Side-chain replacements in a nanobody against the ecdysteroid-regulated 16 kDa protein

The target is the ecdysteroid-regulated 16 kDa protein of Papilionidae.

Target sequence: MVEIRPCKKLPCKLKKGTEQFITIEFTPDTDFHDIKNKVSANVFGVNVPFIGVDGNSICSKVFTESDEKAECPLKAGTKYLYKDSFPILSFYPTIAVQVRWALQSSEKEFICFEVPAKIIQ

Starting nanobody, numbered sequentially along the chain: QVQLVESGGGLVQAGGSLRLSCAASGYGFDLLAMGWFRQAPGKEREGVAAMLLDPEVALYADSVKGRFTISRDKGKNTVYLQMDSLKPEDTATYYCAAADKDSITFEPDQWGQGTQVTVSS

This is the structural model for those sequences.
């Protein structure tokens, strides 16, 4: 399950100067010792990484179902929630983009989804 | 109604250079972006370079970064792709693409006919 707030309807309108919030629910199939974001926007077929989000470890932002902070390594078979926020920065271009968001452990992407979005003033 | 016309393709030795141009013509359009895609036989069309037109921002695929330069002729709706240090794997049909300012999608909505670039070893 993936939730992006305050987005209610696609394409997500990402207003500059606001924060967007993401919650991703996952259950590892093996023990995960580290998890990294892989986040980019596709602009005319050219992938541009989201600065400040792409490539970061998310281990400090993972929670159990009872909302207690978890730490890597994460146990296979246990459900976790990744919760994060990110600002829409003023230097982002005001364009429509397809955002690709993936979570990667041990060089394998275990979650990958795409979100149509429009960066607006 | 906008029409995109590419020119400048051809045959060149590896290590050589070519300059592609794309002119946008017609009336009743205001462009958000122009860019270049390419398609080699048996492969999917891939983005090469894009230019956002206001403000000007150039974006490049990793495979061409440092070798290709996208630019535009101020006062005209023309973009150029300077291709230096060409390799046989750059061989493809190159397409110009554009998005109108009224587009709500992140994908190009106008395409040129294509120009062939062949790089011999």

Every structure and outcome described here comes from a model's prediction, not from an experiment.

Introducing F106→D into the binder's CDR3 lowers its predicted affinity. The phenylalanine rests against target A96, whereas the mutant cannot be placed on the target with confidence. A small, charged carboxylate probably suits this nonpolar contact poorly. The starting design remains the template on which replacements are made.

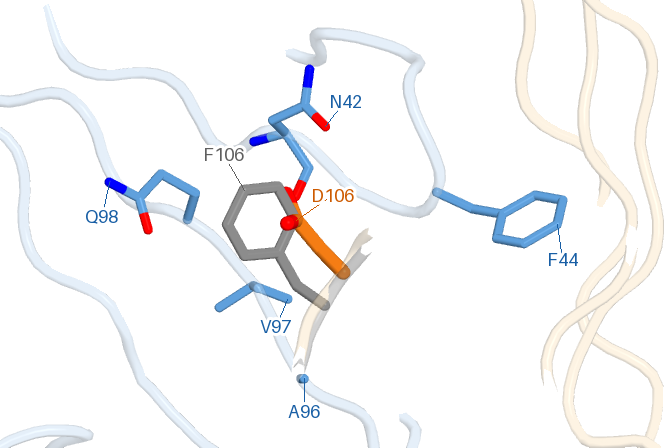
F106→D near target A96, V97 and Q98, with the old side chain gray, the new one orange and target residues blue. Dashes in these pictures mark polar contacts in a single prediction; the text counts only contacts that most of the models share.

For L52→F, in CDR2, the predicted change in binding is negligible. Leucine lies against target P93 and I95; phenylalanine keeps I95 and trades P93 for V43. One hydrophobic contact seems to compensate for another, and the template is unchanged.

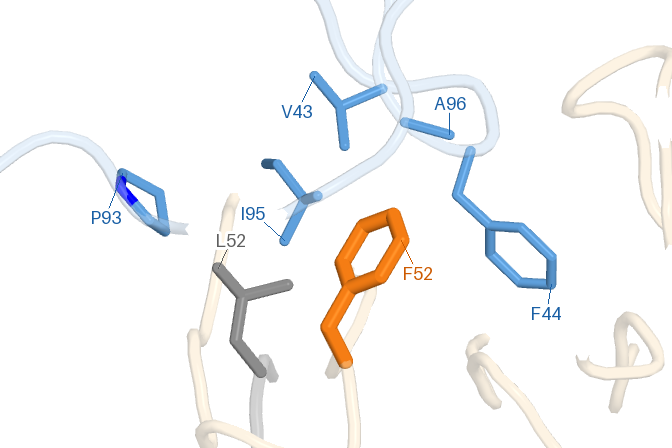
L52→F with target V43, P93 and I95.

Within the binder, the paired replacements G35→A in CDR1 and P108→R in CDR3 decrease predicted affinity. In the template, P108 sits against target F44 and G35 grazes the same ring. The mutant has no reliable pose. Added bulk or charge beside the ring could be responsible, but this pair cannot separate the two replacements, and neither is kept.

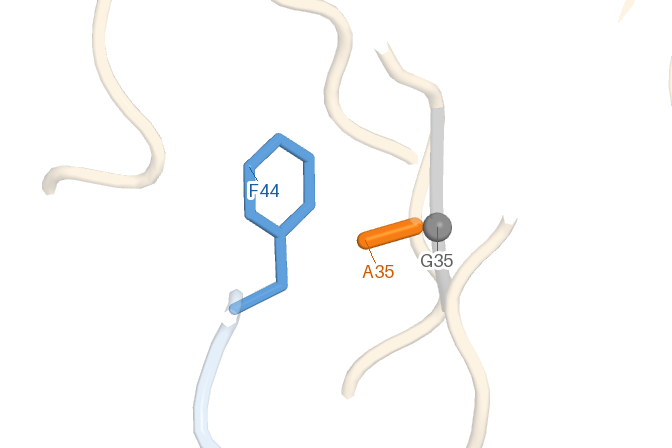
G35→A beside target F44, laid onto the template's pose.

Here is what L59→T does to the binder: it lowers computed affinity. This CDR2 leucine contacts target V43 and V48, and with threonine the binding geometry becomes uncertain. A shorter, more polar side chain presumably covers the valines less well, so leucine stays.

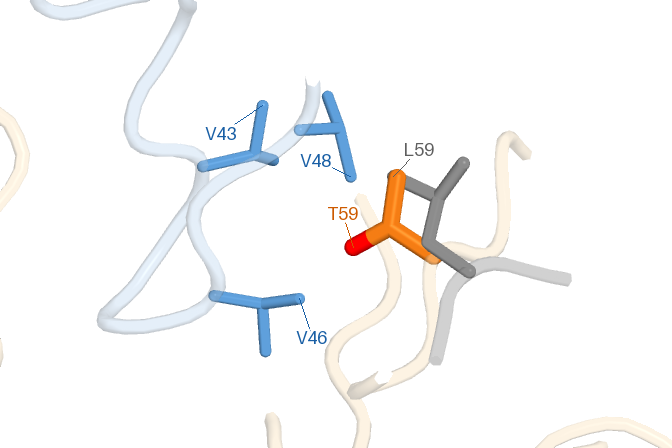
L59→T with target V43, V46 and V48.

Introducing L52→V together with A99→T, in CDR3, reduces predicted affinity. The template's L52 meets target P93 and I95, while its A99 meets target F44; the mutant's placement is unresolved. Valine may reach too little, or threonine may crowd the ring. Both are discarded.

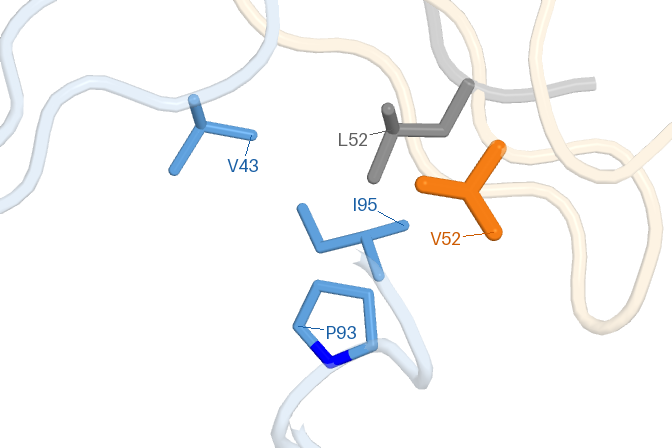
L52→V with target V43, P93 and I95.

The expected effect of F106→Y on binding is close to none. Tyrosine contacts target I95 in place of A96, and binder L52 loses its contact with target P93. The position appears to tolerate a hydroxyl on the ring without profiting from it, and the template stands.

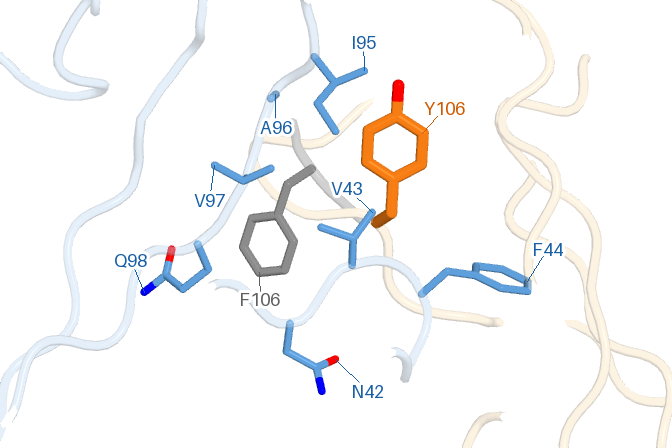
F106→Y with target I95, A96 and V97.

Within the binder, combining L32→A in CDR1 with L52→K decreases modelled affinity. L32 has no consistent partner in the template, but L52 lies on target P93 and I95. The mutant yields no dependable complex and is set aside. A charge on that nonpolar patch is a plausible cause, although the alanine may also contribute.

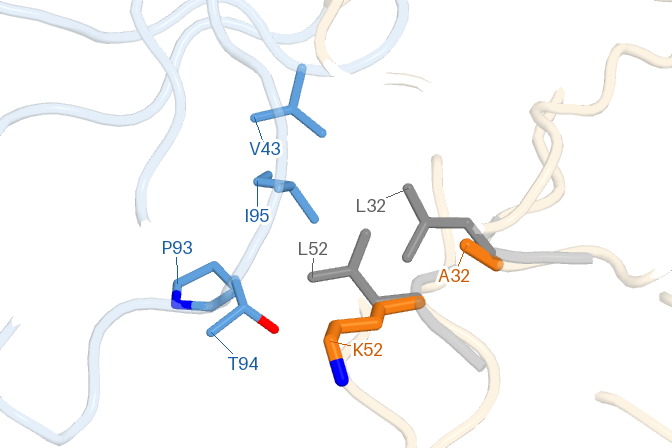
L32→A and L52→K near target P93, T94 and I95, laid onto the template's pose.

Here is what L32→F does: it leaves predicted affinity about the same. Neither side chain holds a lasting contact with the target, so the larger ring seems to have nothing to add. The template keeps its leucine.

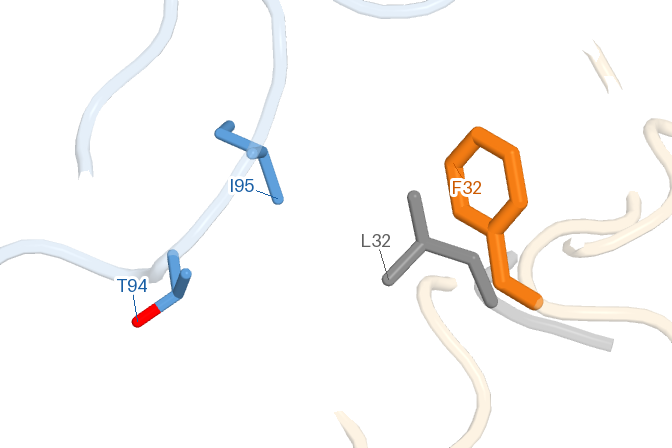
L32→F near target T94 and I95.

Introducing L59→E with A97→S, in CDR3, lowers predicted affinity. In the template, L59 covers target V43 and V48, and A97 brushes target F44. Both replacements bring polar groups to hydrophobic surfaces, which may explain why the mutant finds no well-defined pose. Their separate effects are unknown, and neither is retained.

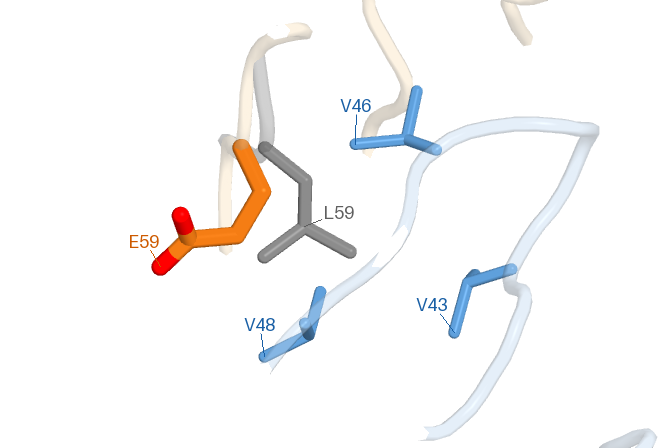
L59→E with target V43, V46 and V48, laid onto the template's pose.

For F106→P, the predicted change in binding is an increase. Proline keeps the contact with target A96 and adds V97. In CDR2, binder D54 gains a backbone-to-backbone hydrogen bond with target T94, and binder P55 settles against target F91 and P93. A compact, rigid, uncharged ring may let the loops seat more closely. This mutant becomes the template.

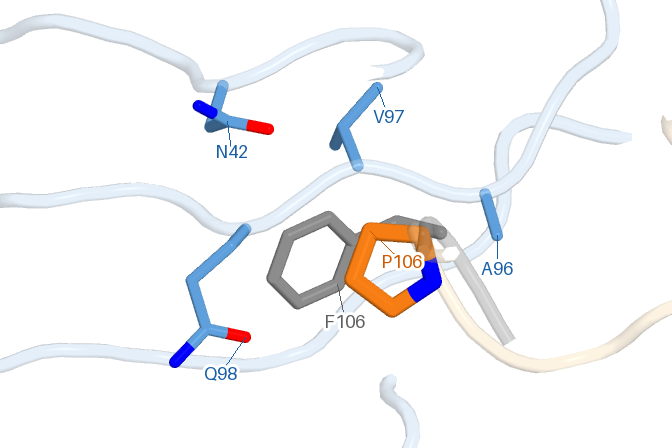
F106→P with target A96, V97 and Q98.

Within the binder, P108→R alone sharply decreases predicted affinity. The template's proline lies against target F44, while the mutant has no trustworthy pose. The long, charged arginine probably disrupts both the nonpolar enclosure of F44 and the loop's shape. It could therefore account for the earlier loss alongside G35→A. Proline stays.

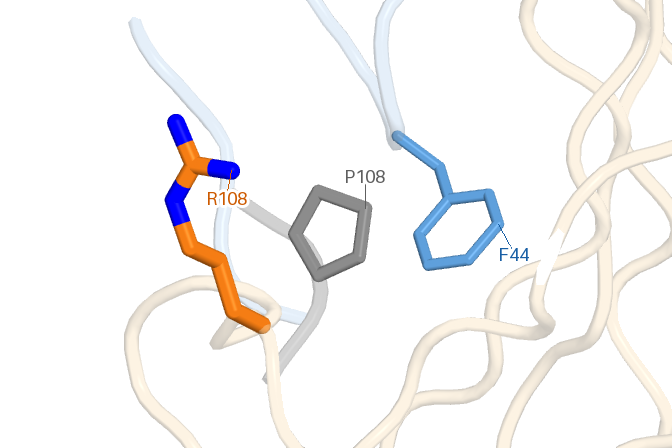
P108→R beside target F44, laid onto the template's pose.

Here is what I104→D does in CDR3: it raises computed affinity. Isoleucine only skims target P11, A96 and K118. Aspartate rests against P11 and forms salt bridges with target K13 and K118, apparently outweighing a lost contact between binder P55 and target P93. The acid that fared poorly at position 106 here has lysines to pair with. The mutant is adopted as the template.

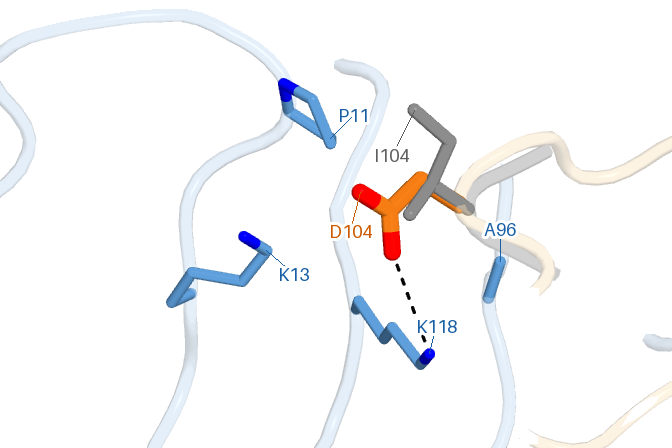
I104→D with target P11, K13 and K118.

Introducing A99→L lowers predicted affinity. Leucine keeps alanine's contact with target F44 and also reaches I95. However, binder L32 shifts from target T94 to I95, and binder D54 loses a hydrogen bond and close contact with T94, although binder P55 regains target P93. The extra bulk seems to disturb the fit, so alanine is retained.

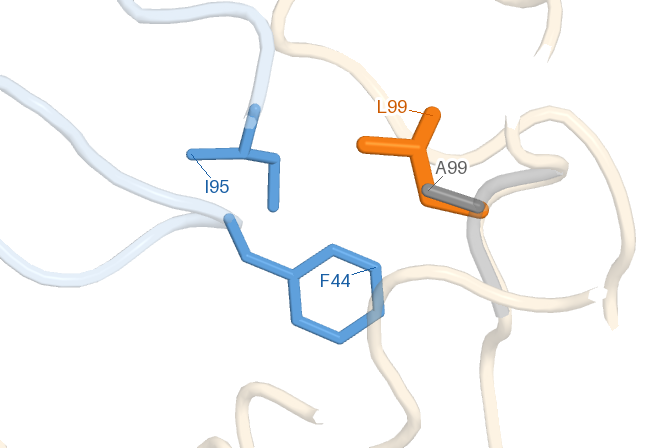
A99→L with target F44 and I95.

For L52→F on the present template, the predicted change in binding is a large decrease. Phenylalanine adds target F44 and I95 to leucine's contacts with V43 and P93. Meanwhile, binder L32 and P106 move onto I95, L32 leaves target T94, and binder D54 loses hydrogen bonds to T94, including the one between backbones. The same replacement was neutral before that backbone bond formed, which suggests that the newer fit has less room for a ring. It is not kept.

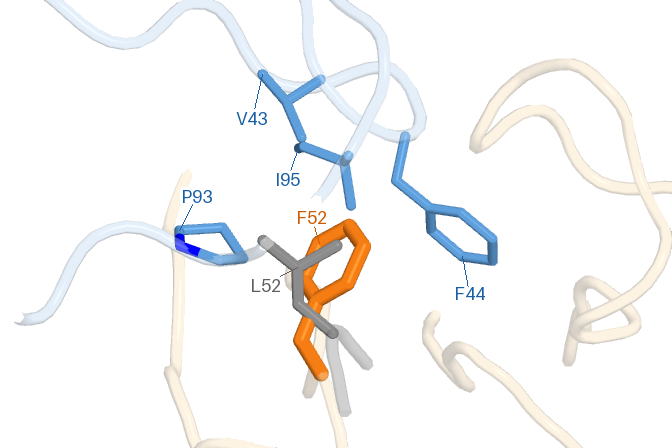
L52→F with target V43, F44, P93 and I95.

Within the binder's CDR3, T105→Y greatly decreases modelled affinity. Threonine only grazes target A96, whereas tyrosine presses against it, as does the neighbouring P106. Again binder L32 leaves target T94, and binder D54 loses hydrogen bonds there, including the backbone pairing. The local gain seems to come at the expense of CDR2, and the template is unchanged.

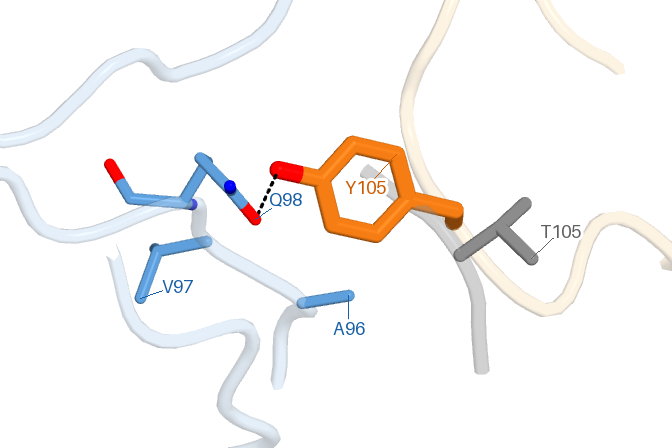
T105→Y with target A96, V97 and Q98.

Here is what D102→E does in CDR3: it keeps predicted affinity essentially level. Both acids make only marginal contact with target K118, so the extra methylene brings no evident benefit. Aspartate stays.

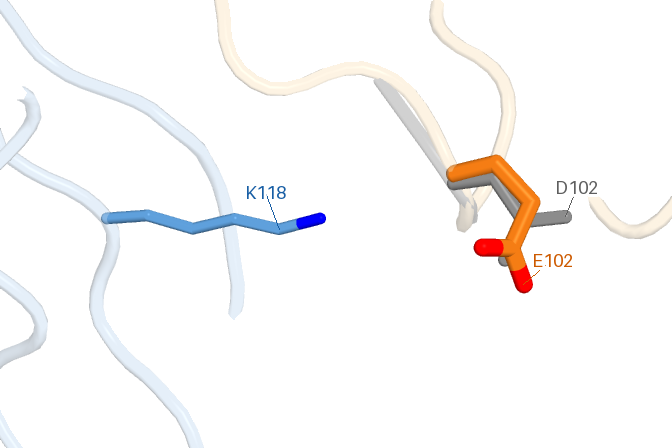
D102→E near target K118.

Introducing L32→V together with V57→S, in CDR2, raises predicted affinity. Position 32 moves from target T94 to the hydrophobic I95, position 57 has no regular partner before or after, and binder D54 loses a hydrogen bond to target Q121. These contacts do not clearly explain the gain, and neither replacement can be credited alone. Both are carried forward.

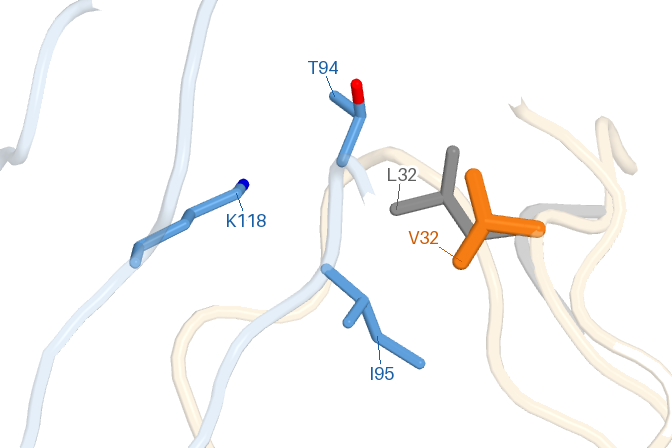
L32→V with target T94 and I95.

The best design thus carries L32→V, V57→S, I104→D and F106→P. It is predicted to bind far better than the starting nanobody, with a confidently modelled interface.

Final sequence: QVQLVESGGGLVQAGGSLRLSCAASGYGFDLVAMGWFRQAPGKEREGVAAMLLDPESALYADSVKGRFTISRDKGKNTVYLQMDSLKPEDTATYYCAAADKDSDTPEPDQWGQGTQVTVSS

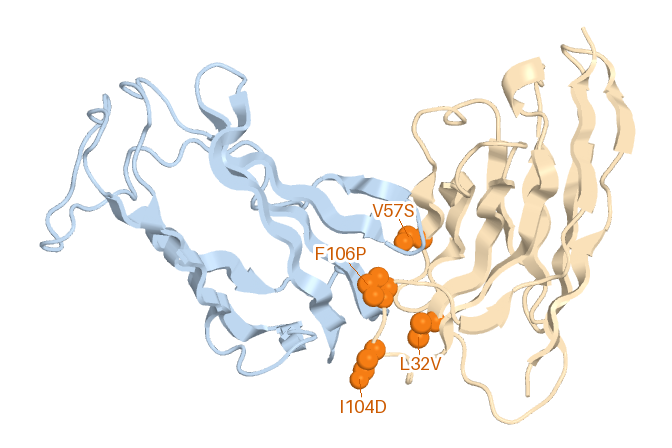
The whole final complex, with the target pale blue, the binder pale orange and side chains that differ from the start as orange spheres.

The predictions favor a binder that encloses target F44 with nonpolar side chains: the small A33, A50, A97 and A99, together with P108 and framework F37. They favor leucine at binder position 59, over target V43, V46 and V48, and at position 52, against target V43 and P93. Binder V32 and P55 extend this hydrophobic surface to target I95 and F91, while position 106 does best as a proline beside target V97 and Q98.

The favored polar contacts are specific. Binder D54 hydrogen-bonds to target T94, and the acidic D104 pairs with target K118, which is also hydrogen-bonded to binder K101 and S103. The predictions disfavor arginine at 108, aspartate at 106 and threonine at 59. Once the backbone pairing with T94 is in place, they also disfavor bulkier side chains at 52, 99 and 105, each of which adds nonpolar contact but costs hydrogen bonding to T94.